User: The target is a pectinesterase inhibitor domain-containing protein from Vicia faba.

Target sequence: MKKTSAFMSFFQTLLFSCLFLQLTQSSTQMNDIVLDDLVDDMCKKTPNFDLCSSTIHSNPQAGKSDANGIAVIMVNGILQSVTNTLSFIQGLVKETKDPELQRKYVSCAETYIPLEKTILPQAVDSINKKKYGLAIFSMGYIGKEIDSCNKQFSNGSPLNEKTGSLHQLLDIGTAILKQL

Starting nanobody, numbered sequentially along the chain: DVQLVESGGGLVQAGGSLRLSCAASGFTFSRYAMYWGRQAPGKGREWVSGISVKDGSTAYASSVKGRFTISRDNAKNTLYLQMNNLKPEDTALYYCVKITITDDEDGSSYSLKKYWGQGTQVTVSS

Predicted structure:
Amino acid sequence: MKKTSAFMSFFQTLLFSCLFLQLTQSSTQMNDIVLDDLVDDMCKKTPNFDLCSSTIHSNPQAGKSDANGIAVIMVNGILQSVTNTLSFIQGLVKETKDPELQRKYVSCAETYIPLEKTILPQAVDSINKKKYGLAIFSMGYIGKEIDSCNKQFSNGSPLNEKTGSLHQLLDIGTAILKQL
Amino acid sequence: DVQLVESGGGLVQAGGSLRLSCAASGFTFSRYAMYWGRQAPGKGREWVSGISVKDGSTAYASSVKGRFTISRDNAKNTLYLQMNNLKPEDTALYYCVKITITDDEDGSSYSLKKYWGQGTQVTVSS
């Protein structure tokens, strides 16, 4: 009798585990399909669908997101690009022997640090508070600041590619934020 | 109204240490990144250090990296700057800074706003 009762409890536990796994897999699949459709719909309204889509899908939280969360993911993608660009600039500071050129790289690093530490985190906070106009203004502000850095160099700036890539992401971020 | 009150400055010999404090009021301190800036006599304002909201990550001007440490106590609404191995070049008025983007009073435009206190004087003798 106890062996039979233990067998039934074990079998019931296995059945509940399998049903739970099946329900969680179906729920995850439905959420992924709905979020992929949403990402596509939002990215179609940006200047660069492929960059928009790839940026959002590279973030592991994409599957958990509504439209507001997709905007946060995009702004965090911009933050990552700012962080990478700052790291690149700091490498140039380290490698450069020309004092005038090194001063320009130091000035650029000082421009990028508040973008990384204040402006982009405040943009994320603005999105979470549904203050999308503030987030949109922040995208424009970042664009002006990275340009002010890059304009210190003549043609052939080592930051042209990084600055251009950031502008593409900022334009995408603005387009996404305007949909909210 | 935003208020930022710096303290802890003073006269110190080169190689010495000071700890600056910034008491913040009039806003939800824990929701904002905070900064230290400084202004040496006859010079423009210079960025010194910053601390993020979410993960507490920090950044420093190259001239102070490895010597200065920014920190915050959100329960006390206080920002700190631990300054070690001070040099005569560190002589300046030090102020904490809040940066944000806000609406106009009538809501017609956005602007970048910077708030700072009166500052605390740090003087490093050789």

Reply: All structures and effects on binding here are model predictions, with nothing measured in an assay.

User: The first mutant is I to L at position 101, in the binder's CDR3. I101 rests against target L134, F137 and S138. What happens?

Reply: It ranks far worse than the start, and no reliable binding arrangement emerges. Both side chains are equally large and hydrophobic, so shape probably matters here.

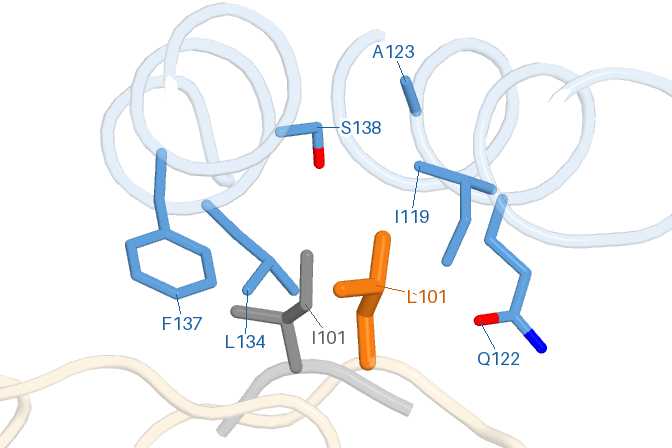
I to L at position 101, with the old side chain gray, the new one orange, and target residues including L134, F137 and S138 blue. Here and below, any dashes link polar atoms that lie close in one sampled model; the discussion ignores those that don't recur across predictions.

User: What about L to V at position 112, where CDR3 meets target Y141?

Reply: That is expected to hurt badly, so the start remains the running best. The complex becomes uncertain, perhaps because valine has too little reach in this version of the loop.

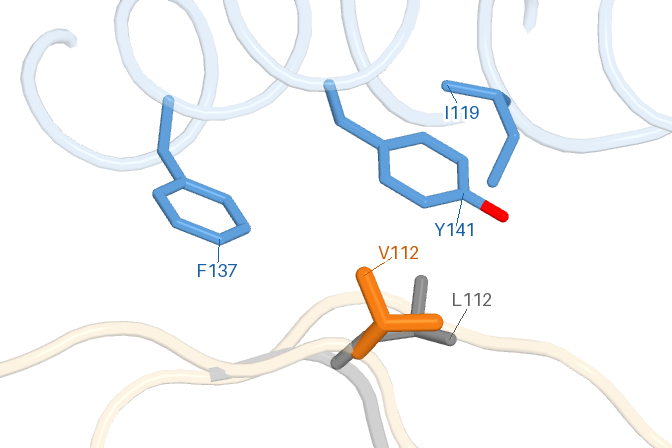
L to V at position 112, beside target I119, F137 and Y141.

User: Next is S to T at position 108, a CDR3 residue with no steady hold on the target.

Reply: This ranks better and becomes the running best. T108 has no consistent target partner either, so its contacts don't explain the gain.

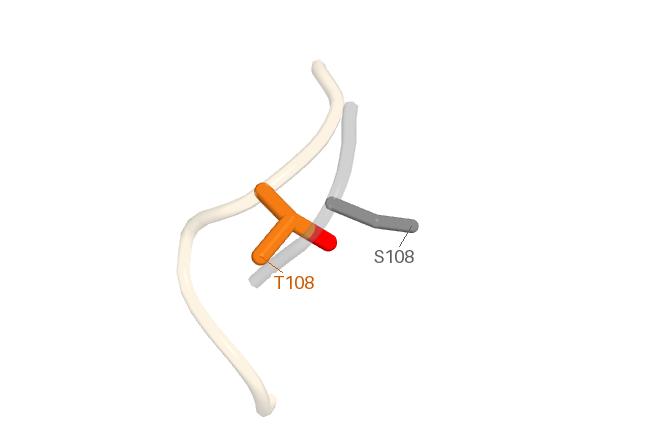
S to T at position 108, with no target residue near enough to draw.

User: Now T to L at position 100 with I to S at position 101. In the running best, T100 and the backbone of I101 hydrogen-bond to target Q122, and I101 touches target I119, F137 and S138.

Reply: The mutant ranks far worse and cannot be placed with confidence. Serine gives up hydrophobic surface and leucine lacks threonine's hydroxyl, so either could be responsible.

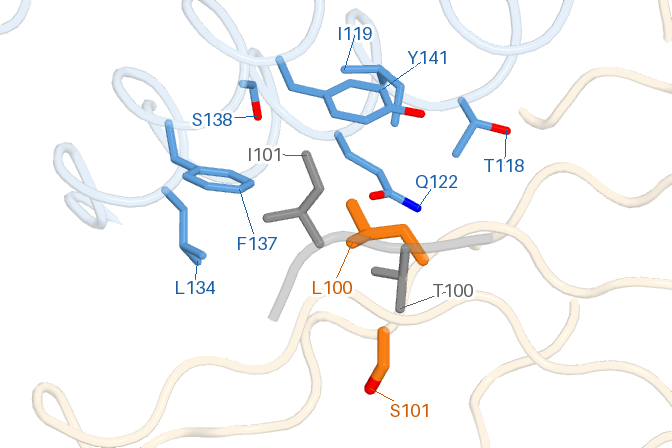
T to L at position 100 and I to S at position 101, overlaid on the earlier pose near target Q122 and F137.

User: Suppose I to L at position 101 comes together with L to V at position 112. I101 meets target I119, Q122, F137 and S138, while L112 meets Y141.

Reply: The pair ranks far better and is carried forward. L101 keeps the backbone hydrogen bond to target Q122 and nestles against Q122, L134, F137 and S138, while V112 touches target I119 as well as Y141. Binder D103 gains a salt bridge to target K131, and binder T100 loses its bond to Q122.

Each mutation ranks far worse alone, so the two shapes may complement each other, with V112 taking over the contact with I119. However, the single mutants lack T108, which may also contribute.

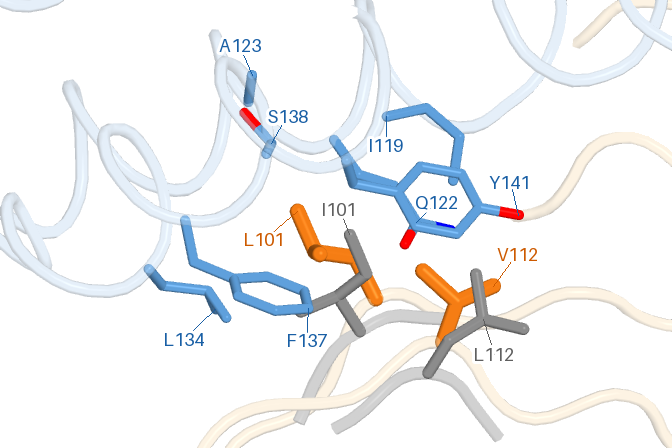
I to L at position 101 and L to V at position 112, among target I119, Q122, F137 and Y141.

User: How about I to H at position 99 with V to F at position 112? In CDR3, I99 lies against target P114 and T118, and V112 against I119 and Y141.

Reply: These are expected to hurt greatly, and the fit becomes unclear. A polar ring at 99 or a bulky one at 112 may disturb close aliphatic packing.

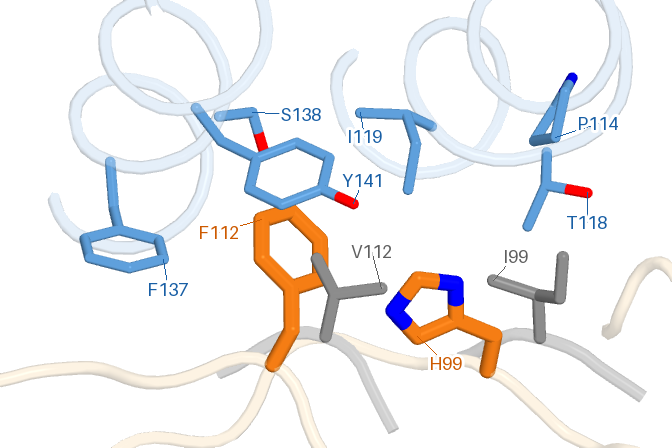
I to H at position 99 and V to F at position 112, near target P114, T118 and Y141.

User: Take R to D at position 31 with L to F at position 101. R31, in CDR1, sits near the like-charged target K129, and L101 contacts target Q122, L134, F137 and S138.

Reply: It ranks far worse, with no dependable complex. Aspartate should in principle suit a nearby lysine, which casts suspicion on phenylalanine's bulk, though neither mutation is isolated.

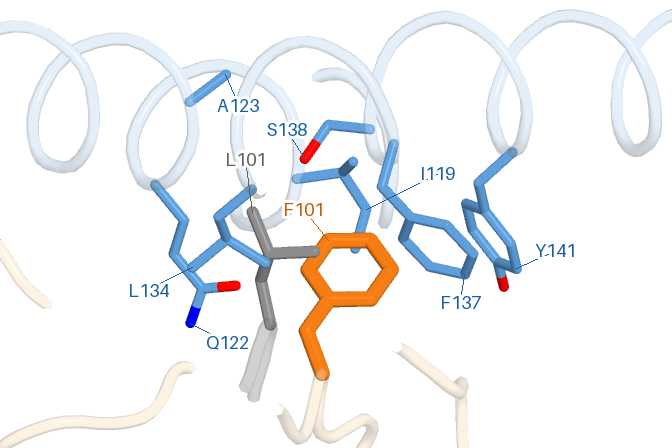
L to F at position 101, among target Q122, L134, F137 and S138.

User: And R to S at position 31 with D to E at position 103? R31 is near target K129, and D103 forms the salt bridge to target K131.

Reply: The ranking is about the same, and the running best stays. S31 has no lasting target contact, and E103 only grazes target K131 and L134. Relief of repulsion might offset the lost bridge, or neither may matter much.

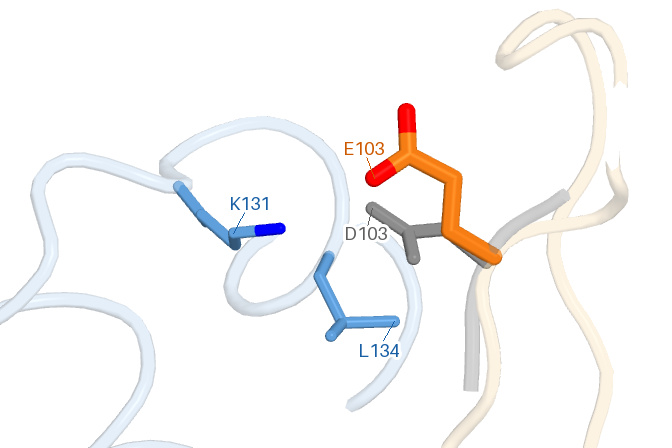
D to E at position 103, beside target K131 and L134.

User: What does Y to W at position 110 do? This CDR3 tyrosine covers target G133, L134 and F137.

Reply: It is expected to hurt severely, leaving the binder's placement in doubt. The larger indole may not fit the stretch of helix that accommodates tyrosine.

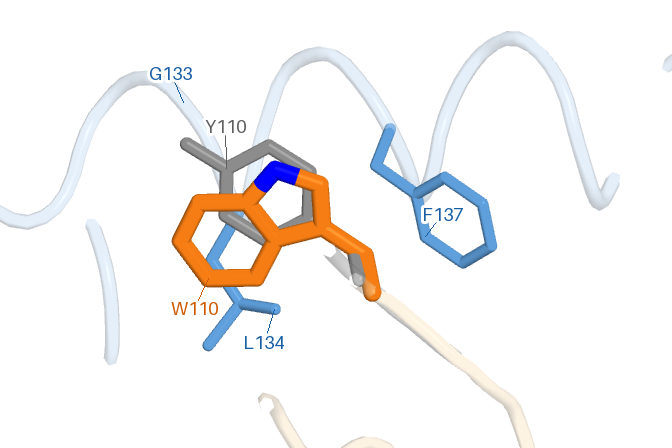
Y to W at position 110, against target G133, L134 and F137.

User: Next, Y to Q at position 35 with V to L at position 112. Y35, in CDR1, touches target P114 and K117 and hydrogen-bonds to T118. V112 meets target I119 and Y141.

Reply: This ranks far worse, and its contacts cannot be read reliably. Losing the aromatic ring may be costly, but the mutant also recreates the first mutant's leucines at both 101 and 112.

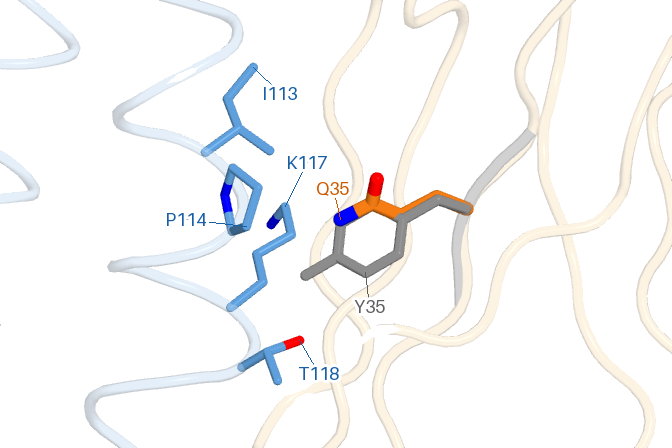
Y to Q at position 35, overlaid on the earlier pose near target P114, K117 and T118.

User: What of L to W at position 101 with V to F at position 112? L101 lies by target Q122, L134, F137 and S138, and V112 by I119 and Y141.

Reply: Together they are expected to hurt a great deal. No convincing complex forms in the prediction, plausibly because large rings crowd CDR3 against the target's helices.

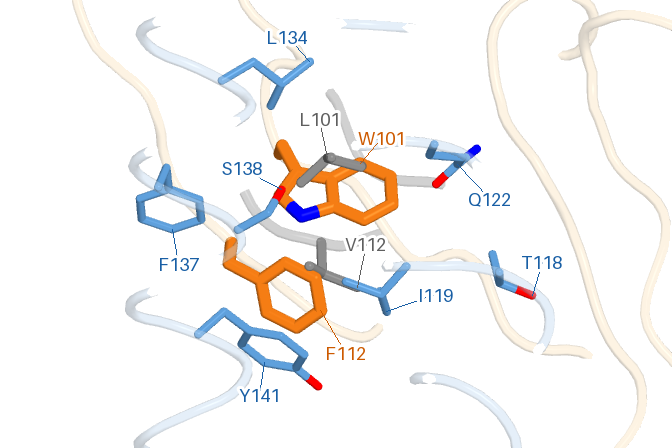
L to W at position 101 and V to F at position 112, near target I119, F137 and Y141.

User: Consider R to G at position 31, near target K129, with L to K at position 101, which touches the target patch around L134 and F137.

Reply: The result ranks far worse, without a settled orientation. Burying lysine's charge in a largely nonpolar patch is a likely cost, and glycine could also loosen CDR1.

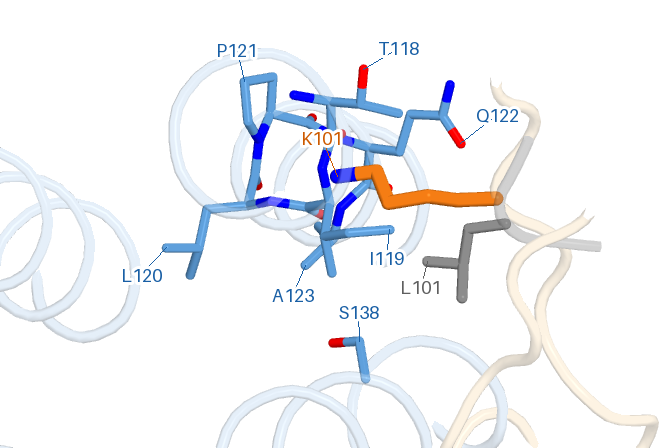
L to K at position 101, overlaid on the earlier pose near target I119, Q122 and S138.

User: Then I to Y at position 99 with L to Q at position 101? I99 touches target P114 and T118, and L101 that same patch.

Reply: This mutant ranks far worse and yields no trustworthy interface. Tyrosine may be too large for 99, or glutamine too polar for 101.

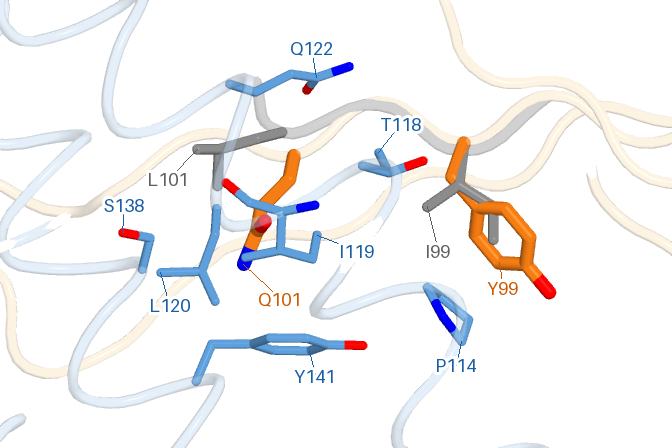
I to Y at position 99 and L to Q at position 101, overlaid on the earlier pose near target P114, T118 and Q122.

User: How does R to D at position 31 fare with V to P at position 112? R31 neighbors target K129, and V112 contacts target I119 and Y141.

Reply: It is expected to hurt heavily, and the binding mode is unresolved. Proline restricts the backbone and could distort CDR3. Still, both mutants carrying D31 rank far worse, so aspartate may share the blame.

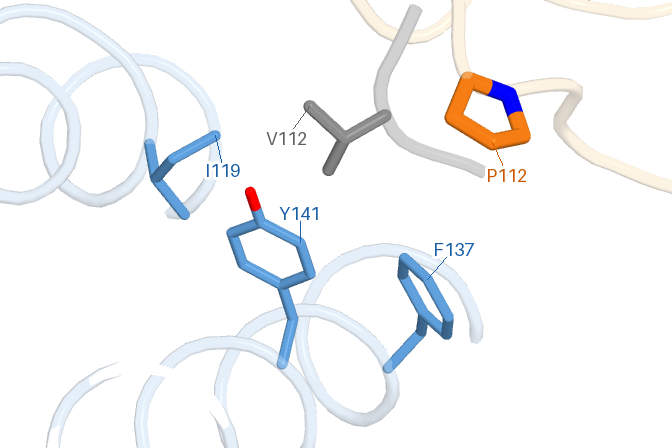
V to P at position 112, overlaid on the earlier pose near target I119, F137 and Y141.

User: Now V to A at position 53 with T to S at position 102. V53, in CDR2, has no regular target contact, and T102, in CDR3, just brushes target L134.

Reply: The mutant ranks better, and both mutations join the running best. A53 still lacks a steady partner and S102 still only brushes L134, so the contacts leave the gain unexplained.

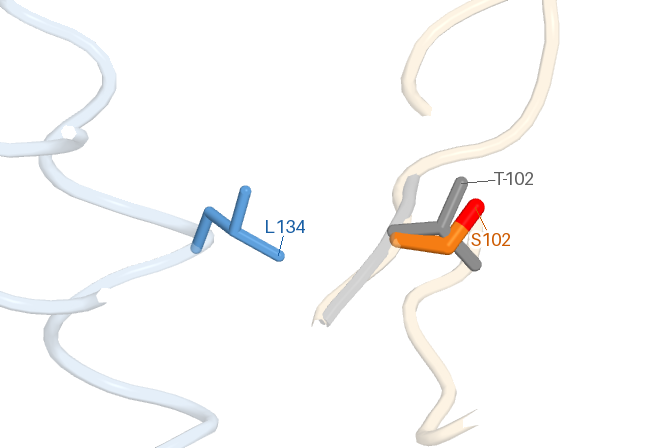
T to S at position 102, beside target L134.

User: What about A to R at position 33 with S to D at position 111? A33, in CDR1, sits against target K117, and S111, in CDR3, lightly touches target F137.

Reply: That ranks far worse, with no clear docking arrangement. Arginine may crowd and repel K117, while aspartate may be poorly hydrated beside F137.

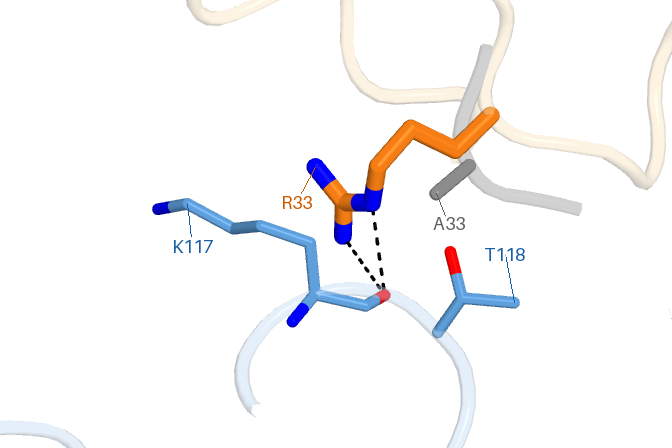
A to R at position 33, near target K117 and T118.

User: And S to Y at position 57 with L to E at position 101? S57, in CDR2, makes hydrogen bonds to target K117, including through backbone. L101 contacts target Q122, L134, F137 and S138.

Reply: The combination is expected to hurt sharply, and the interface is left undefined. Tyrosine may not fit serine's small polar site, and glutamate would bring charge into hydrophobic packing.

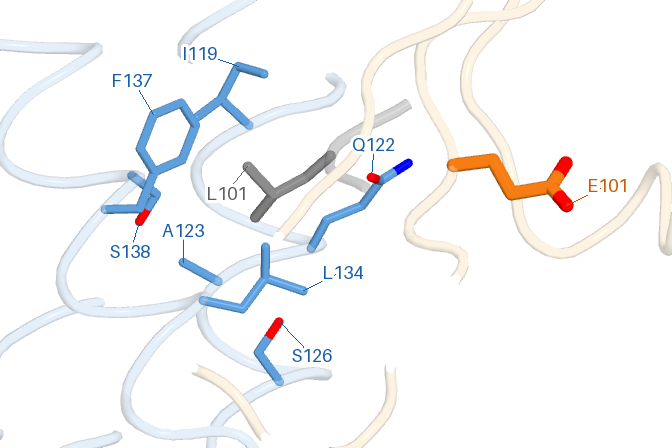
L to E at position 101, overlaid on the earlier pose near target Q122, L134 and F137.

User: What follows from Y to G at position 32, where CDR1 leans on target Q122?

Reply: The ranking is essentially unchanged, so the running best keeps Y32. G32 makes no steady target contact, suggesting that the ring's contact is dispensable.

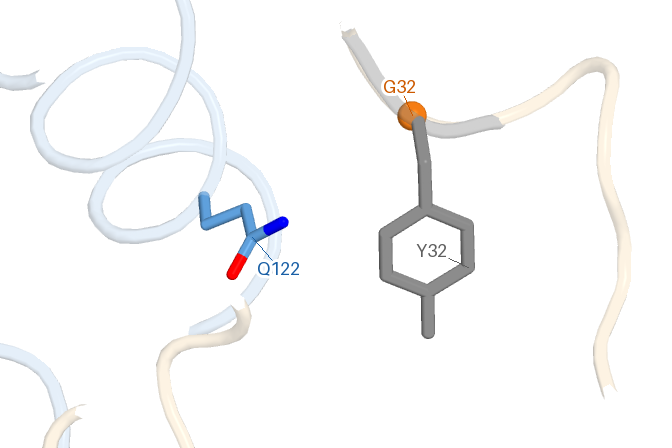
Y to G at position 32, beside target Q122.

User: Which design ranks best overall, and what does this target want from a binder?

Reply: The best design is: DVQLVESGGGLVQAGGSLRLSCAASGFTFSRYAMYWGRQAPGKGREWVSGISAKDGSTAYASSVKGRFTISRDNAKNTLYLQMNNLKPEDTALYYCVKITLSDDEDGTSYSVKKYWGQGTQVTVSS

It ranks far better than the start and has a confidently predicted interface. It carries V to A at position 53, I to L at position 101, T to S at position 102, S to T at position 108 and L to V at position 112.

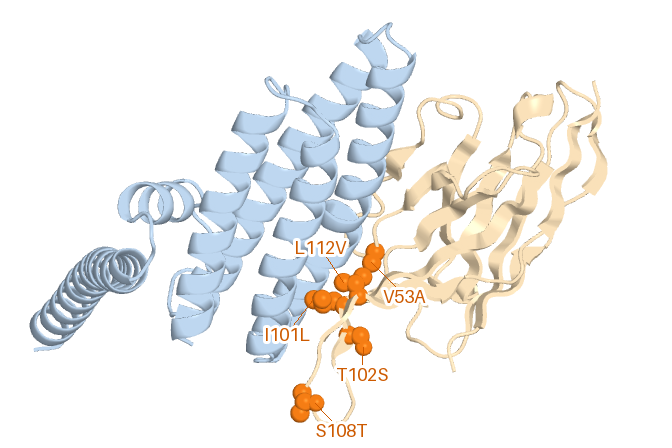
The whole final complex, with the target pale blue, the binder pale orange and side chains that differ from the start as orange spheres.

The predictions favor a CDR3 that lays closely fitted hydrophobic side chains on the target's helices. Binder L101 covers target L134, F137 and S138 and bonds through backbone to Q122, while binder V112 meets target I119 and Y141. These two are favored as a pair. Alongside them, binder I99 rests on target P114 and T118, and binder Y110 on target G133, L134 and F137.

Around target K117, the favored design has a small A33, hydrogen-bonding serines at 52 and 57, and Y35, which also bonds to target T118. Framework W47 lies on target E110 and I113. None of these is varied alone, so their individual importance is less certain. Binder Y32 appears dispensable, and the salt bridge from binder D103 to target K131 can be given up, at least when binder R31 becomes serine.

The predictions argue against aromatic, polar or charged residues at 101, phenylalanine or proline at 112, rings at 99 and tryptophan at 110, although most of that evidence comes from double mutants. They favor matching the shapes of neighboring side chains over adding bulk.